# Fitting an antibody to a helix and a strand of YdaF

A binder at this site has two kinds of chemistry to satisfy. A helix presents greasy side chains flanked by positive charges, while a nearby strand offers backbone hydrogen bonds and a glutamate. The problem is to cover the nonpolar surface without stranding the polar groups.

The target was the putative ribosomal N-acetyltransferase YdaF from Actinomycetes, possibly just one domain of it: MTRASRKLIDWAFGVRGMHRVEWLASSANKRSVAVAERLGMTREGVLREAYPYRGKRHDEEIWAVLAPEWRKRQG

The starting binder was an antibody Fv: VH: QVQLVQSGAEVKKPGASVKVSCKASGYSSSISLVHWVRQAPGQRLEWMGDIFTDIGLIGYNQKFKGRVTITRDTSASTAYMELSSLRSEDTAVYYCAREEPKPRESWGQGTLVTVSS VL: DIVMTQSPLSLPVTPGEPASISCRSRQSRNPMLRITDKAWYLQKPGQSPQLLIYKVSNRASGVPDRFSGSGSGTDFTLKISRVEAEDVGVYYCFQMQVLRVTFGGGTKLEIK

Predicted complex (target, then binder):
Amino acid sequence: MTRASRKLIDWAFGVRGMHRVEWLASSANKRSVAVAERLGMTREGVLREAYPYRGKRHDEEIWAVLAPEWRKRQG
Amino acid sequence: QVQLVQSGAEVKKPGASVKVSCKASGYSSSISLVHWVRQAPGQRLEWMGDIFTDIGLIGYNQKFKGRVTITRDTSASTAYMELSSLRSEDTAVYYCAREEPKPRESWGQGTLVTVSS
Amino acid sequence: DIVMTQSPLSLPVTPGEPASISCRSRQSRNPMLRITDKAWYLQKPGQSPQLLIYKVSNRASGVPDRFSGSGSGTDFTLKISRVEAEDVGVYYCFQMQVLRVTFGGGTKLEIK
């Protein structure tokens, strides 16, 4: 998952010339949040109880990385 | 300049399969996204799927429910789309399109596939 | 699960006059990784589609500056400042959300 996501982000910044890439995850999905951390993303917000799942409501986290930040991490 | 050359027109019976090729020439980018799109006579463009050729990551349109298989041969700079269990409504022109580092998208010439009994 | 609503479906235009085509997207929130690209394509009669606008407002290589794109959120628009005879064809809006693509229903532009 992390390796494929890295390649997609490389494509987004390197080929499509995007400036910003987002990662959205339920706070309850610890594996997904951990991927965002490993990708070097910044958590920009938490939407309280915005994600309904199996009769409960979970927080949704918004993570992002910017093109200059991504280029610095790739070395 | 990237040129995309597709395989020739095909006539198939219902239930058969077809495999369309899309060969790139003049390619210079290491990361490439190839789209497969079809257009039935008088109809709108319909996306079938895509592939990141360098990493093999594939997306499919759920409408086709596993009837479409997209592959590539990176050594031949060729992408393939195979559509199985053909029906008469699959009669269409099938296009490949490639995105480039400078957003100049190249389209193949189209491959007419006719499904008739 | 992206739904694209494009209007108008048919657009007869007097040469030299402006034209405007709009597109509204409705998308599933399911993709974890969001890389969204919004574009416009033109298919001239008997030809393969060609890219006009990408990333909402950027003209593709070789596209005349009379074509412009704008928009925000779910809505985006293609404008032609002065329609020429060579502009006839079907215009499609397009949205890609990483490995998921949707075209709009098309707008047939004609000279009246």

Every structure and verdict here came from computation, with no assay behind it. Heavy- and light-chain residues carry the prefixes H: and L:, and target residues have none. Numbering is sequential along each chain, with no antibody scheme applied. A script chose the mutations, and each variant was compared with the template, the best design up to that point.

At the start, the heavy chain covered K7, L8, W11 and V15 on the helix. The light chain's CDR-L1 loop ran along the strand at E22 and L24, with L:L33 and L:I35 reaching nonpolar residues of both helix and strand.

## L:D37→H

L:D37→H, in CDR-L1, made no appreciable difference in silico. The aspartate had formed a salt bridge with R16, whereas histidine lay against that arginine and hydrogen-bonded to it. Elsewhere, L:N30 gained contact with L24, H:E99 lost its packing against R16, and the L:R29 salt bridge to E60 disappeared. A neutral polar partner seemed adequate for R16. The template stayed unchanged.

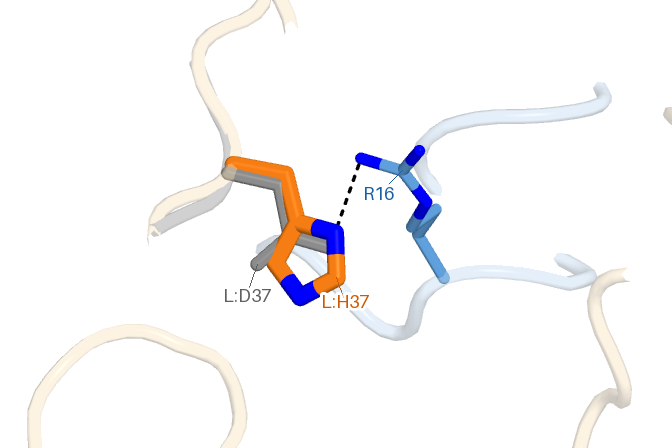
L:D37→H beside R16, with the old side chain in gray, the new one in orange and the target in blue. Dashes in these pictures mark polar contacts in a single prediction; the text goes by what most predictions agree on, which may be fewer bonds.

## L:M32→G

With L:M32→G, the design was expected to be a much stronger binder. This CDR-L1 methionine had rested against W23 and S32 while its backbone hydrogen-bonded to that of L24. Glycine gave up the side-chain contacts but kept the hydrogen bond. L:K55 also settled against G17, and L:V98 lost contact with L8.

Contacts alone do not explain so large a gain. Perhaps methionine crowded the strand, or glycine's flexibility let the loop pair with it more comfortably. This variant became the template.

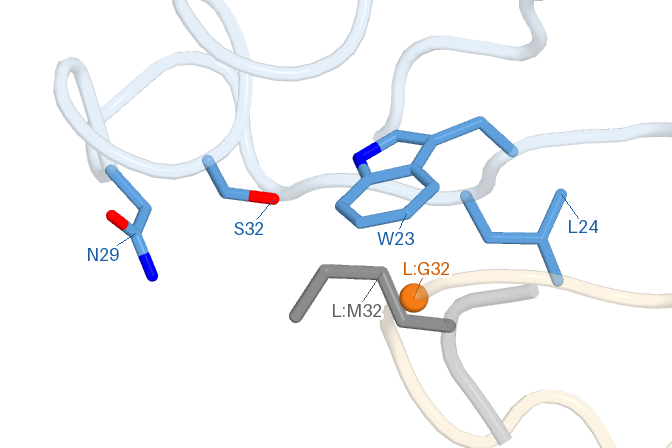
L:M32→G with target residues W23, L24, N29 and S32.

## H:L33→F

H:L33→F outperformed the template in silico. In CDR-H1, leucine had reached only W11, but phenylalanine spanned both L8 and W11. Nearby, H:F52 and H:D54 came into contact with K7, the aspartate forming a salt bridge. A broad aromatic ring plausibly covered this greasy helix face more completely. The mutation was carried forward.

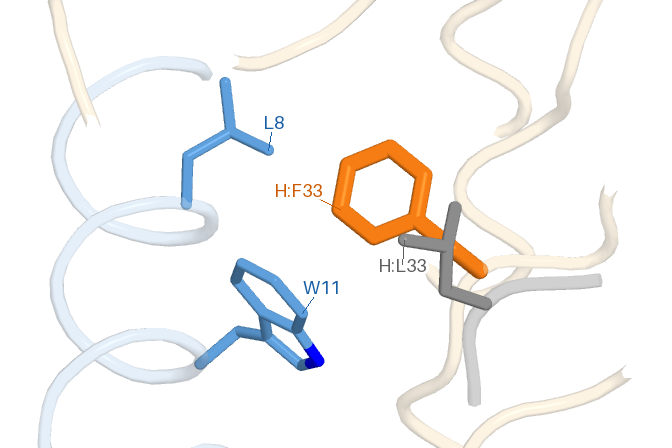
H:L33→F next to L8 and W11.

## L:R34→S

L:R34→S was expected to give a weaker binder. The CDR-L1 arginine had paired its backbone with E22, formed a salt bridge with the same residue, and leaned against both E22 and L24. Serine kept the backbone bond and some contact with E22, but lost the salt bridge and the reach to L24. Length and positive charge probably both helped here, so arginine stayed.

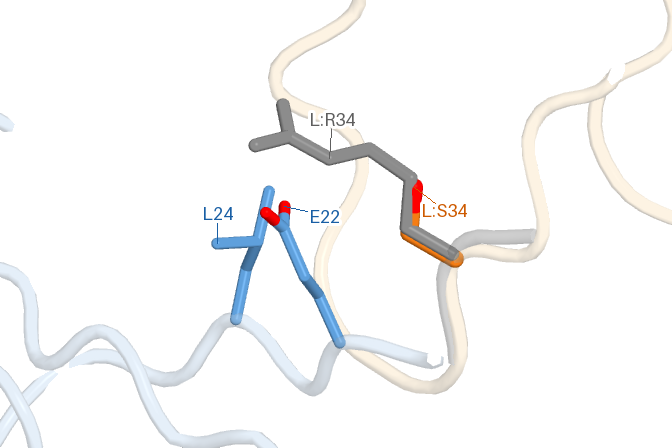
L:R34→S alongside E22 and L24.

## H:S32→K

The computed outcome for H:S32→K was essentially a tie. Serine in CDR-H1 had only grazed W11. Lysine lay against the indole, but neighboring H:I31 lost its own contact with that ring. One contact apparently replaced another, and the mutation was not kept.

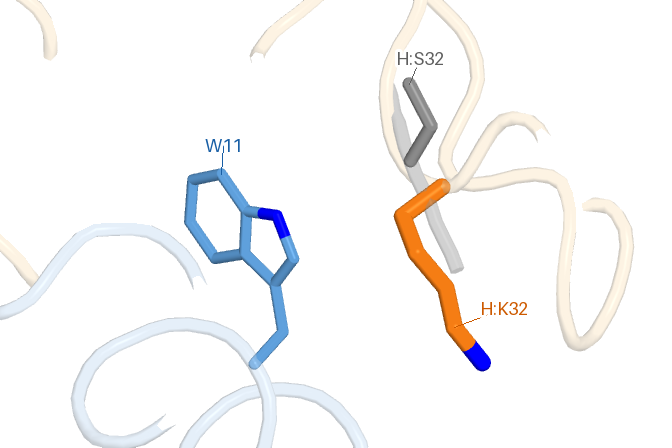
H:S32→K near W11.

## L:M96→F

L:M96→F performed about like the template in silico. Methionine and phenylalanine both met W11 from CDR-L3, and the variant lost the packing between L:K55 and G17. Either nonpolar side chain seemed to serve, with no evident bonus for an aromatic ring. Methionine remained.

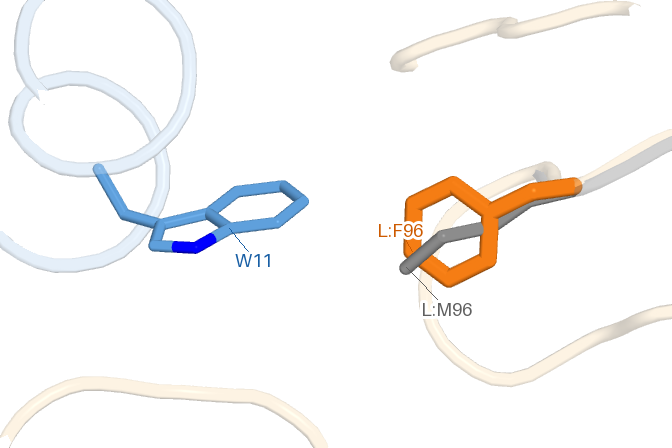
L:M96→F against W11.

## L:R29→L, L:N30→S and L:L99→F

Together, L:R29→L, L:N30→S and L:L99→F were expected to make a stronger binder. In CDR-L1, the arginine had a salt bridge with E60 and a hydrogen bond to the A50 backbone. Leucine lost both and merely brushed L24, L47, A50, Y51 and E60. L:N30 had skimmed L24, and serine made similarly faint contact with L24, Y51 and E60. In CDR-L3, L:L99 had no consistent partner, while phenylalanine just reached L8.

These contacts offer no clear explanation, and no single mutation can take the credit. All three entered the template.

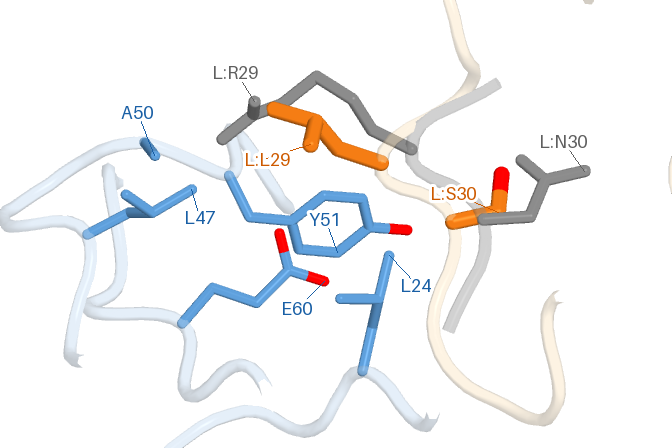
L:R29→L and L:N30→S near L24, L47, A50, Y51 and E60.

## H:P103→R, L:S30→T and L:R34→T

The combination of H:P103→R, L:S30→T and L:R34→T underperformed badly in silico. The CDR-H3 proline had grazed R16, and arginine found no steady partner. L:T30 retained only a faint touch on L24. L:T34 kept the backbone bond and packing with E22, but lost the salt bridge and the L24 contact. Elsewhere, L:I35 gained W11 and L:P31 lost Y51.

The losses at L:34 echoed the serine variant and probably contributed, although the mutations' effects cannot be separated. None was kept.

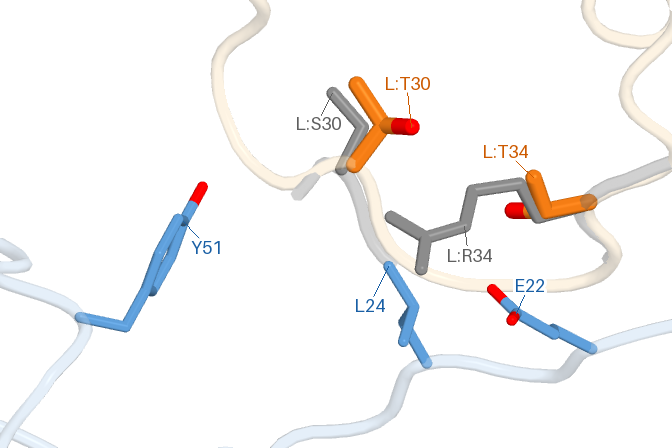
L:R34→T and L:S30→T with E22, L24 and Y51.

## L:I35→V

Predicted binding held steady with L:I35→V. Isoleucine had bridged L8 and A12 on the helix and V21 on the strand. Valine, one carbon smaller, no longer reached L8 but kept the others. Several other binder residues covered L8, which may explain the tolerance. The template kept isoleucine.

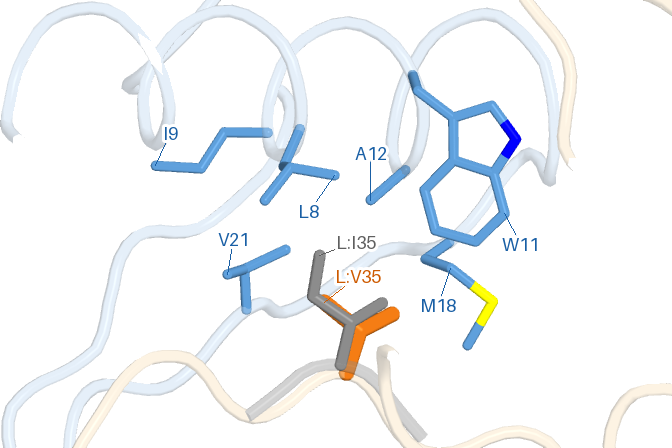
L:I35→V among L8, I9, W11, A12, M18 and V21.

## L:S30→P

L:S30→P underperformed the template in silico. Serine had lightly touched L24, Y51 and E60, whereas proline grazed only L24. L:L29 gained packing against L24, but L:P31 came away from Y51, as it had in the variant containing L:T30. Proline restricts the backbone and may have shifted this stretch of CDR-L1 unfavorably. Serine was retained.

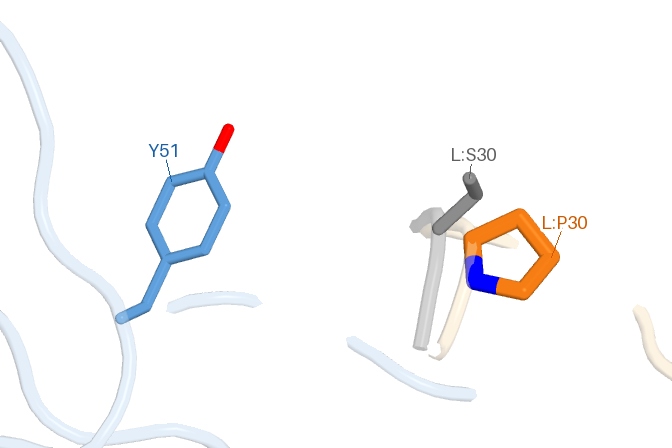
L:S30→P near Y51.

## H:F52→Q

After H:F52→Q, the design was expected to be a far weaker binder. The CDR-H2 phenylalanine had lain across K7, L8 and W11. The variant could not be placed on the target with confidence, so its contacts are unknown. A polar amide was presumably a poor substitute for a ring covering so much nonpolar surface. The mutation was dropped.

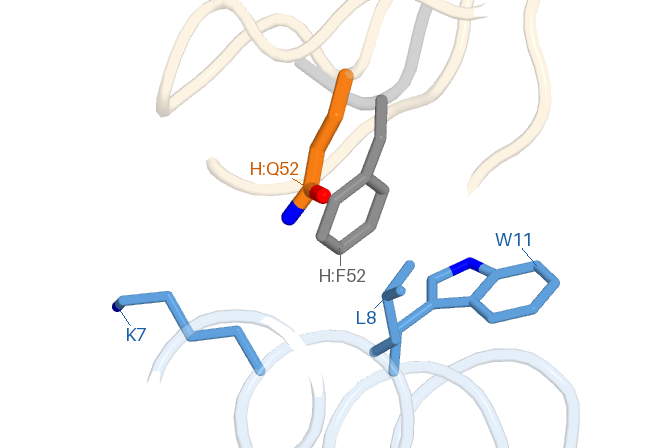
H:F52→Q with K7, L8 and W11, the variant overlaid on the earlier design's pose.

## H:F33→D

H:F33→D fell far below the template in silico. Aspartate gave up the ring's contacts with L8 and W11 and formed a salt bridge with R16 in an altered pose. H:F52 lost K7 and L8, and H:D54 lost its packing against K7. New contacts from H:I55 to W11 and from L:K55 to the R16 backbone evidently did not compensate.

The order at H:33, phenylalanine over leucine and far over aspartate, suggested that nonpolar coverage mattered more than an added charge pair. Phenylalanine stayed.

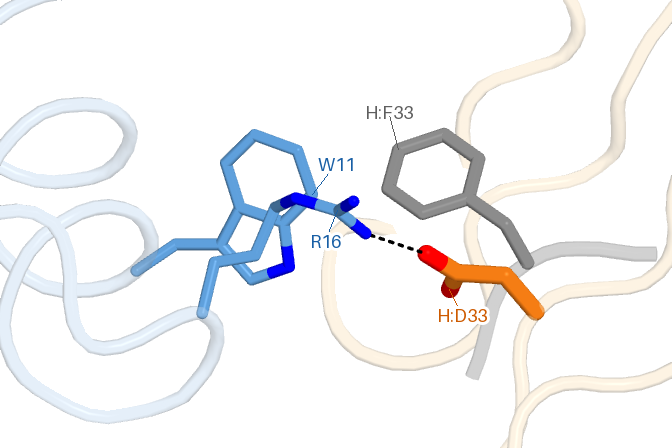
H:F33→D with W11 and R16, the old binder overlaid on the new pose.

## H:D54→E

H:D54→E left predicted binding about where it was. Both acids, in CDR-H2, lay against K7 and formed a salt bridge with it. The flexible lysine could probably accommodate either length. The template kept aspartate.

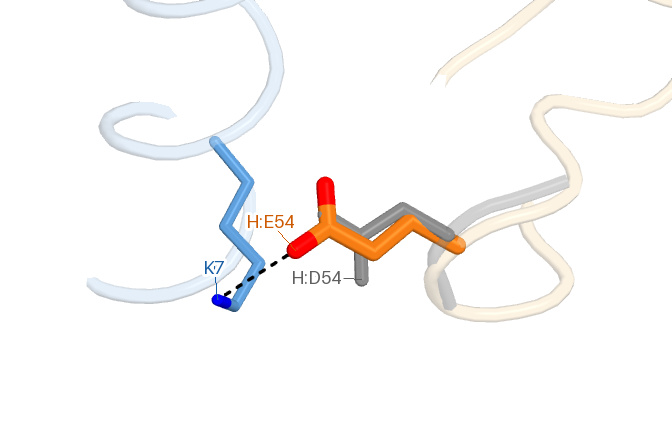
H:D54→E beside K7.

## L:F99→R

L:F99→R roughly matched the template in silico. Phenylalanine had only brushed L8, and arginine made no lasting contact. Tolerance of such different chemistry suggested a peripheral position, and that L:F99 was probably not the main source of the earlier triple variant's gain. Arginine was not adopted.

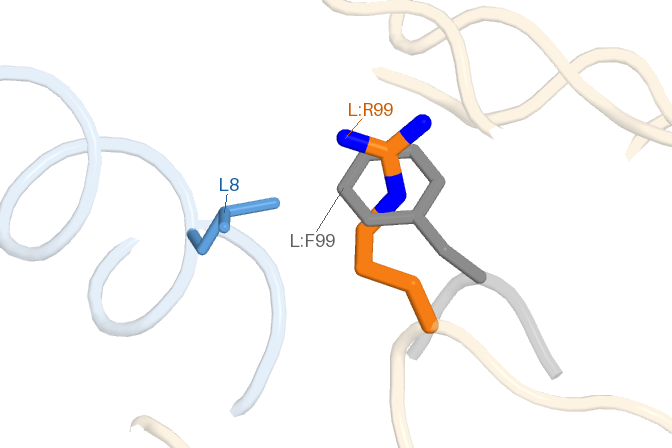
L:F99→R near L8.

## H:E99→Y

For H:E99→Y, the prediction was neither clearly better nor worse. This CDR-H3 glutamate had begun as a salt-bridge partner of R16, but in the current template it rested against W11. Tyrosine touched both W11 and R16. The contacts do not reveal why that extra reach earned nothing, and glutamate stayed.

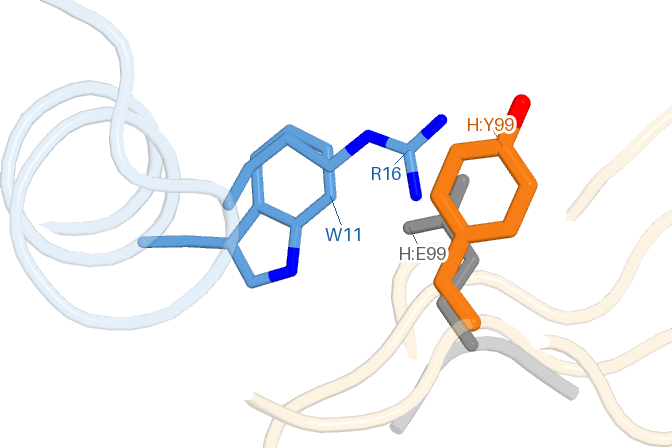
H:E99→Y with W11 and R16.

## The final design

The best design carried H:L33→F, L:R29→L, L:N30→S, L:M32→G and L:L99→F. Its interface was modelled with confidence, and it was expected to be a much stronger binder than the starting Fv.

Its sequence was: VH: QVQLVQSGAEVKKPGASVKVSCKASGYSSSISFVHWVRQAPGQRLEWMGDIFTDIGLIGYNQKFKGRVTITRDTSASTAYMELSSLRSEDTAVYYCAREEPKPRESWGQGTLVTVSS VL: DIVMTQSPLSLPVTPGEPASISCRSRQSLSPGLRITDKAWYLQKPGQSPQLLIYKVSNRASGVPDRFSGSGSGTDFTLKISRVEAEDVGVYYCFQMQVFRVTFGGGTKLEIK

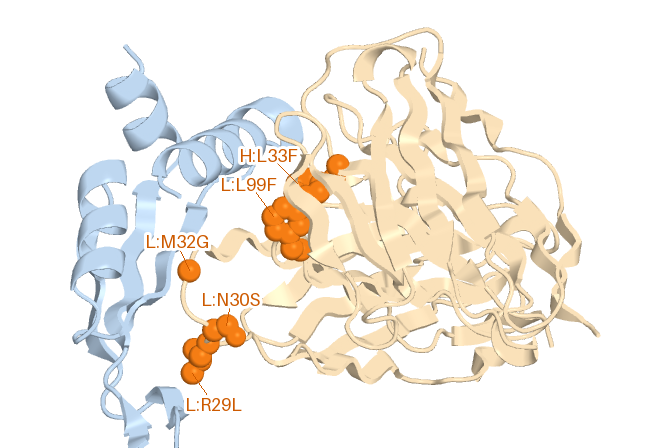
The final complex, with the target in pale blue, the binder in pale orange and side chains that differ from the start as orange spheres.

## What this target wants

On the helix, the predictions favored aromatic rings at H:33 and H:52 covering L8 and W11. Nonpolar L:L33 and L:I35 linked that surface to V21 on the strand, with valine tolerated at L:35. Along the strand, they favored glycine at L:32, its backbone bonded to L24, and a long, positive arginine at L:34 facing E22.

The flanking charges appeared more forgiving. K7 accepted either acid at H:54, and R16 accepted aspartate or histidine at L:37. Larger side chains at H:32, H:99 and L:96 brought no predicted benefit around W11.

The changes to avoid, on these predictions, were polar or charged replacements for the two heavy-chain rings, a return to methionine at L:32, a short side chain at L:34 and proline at L:30.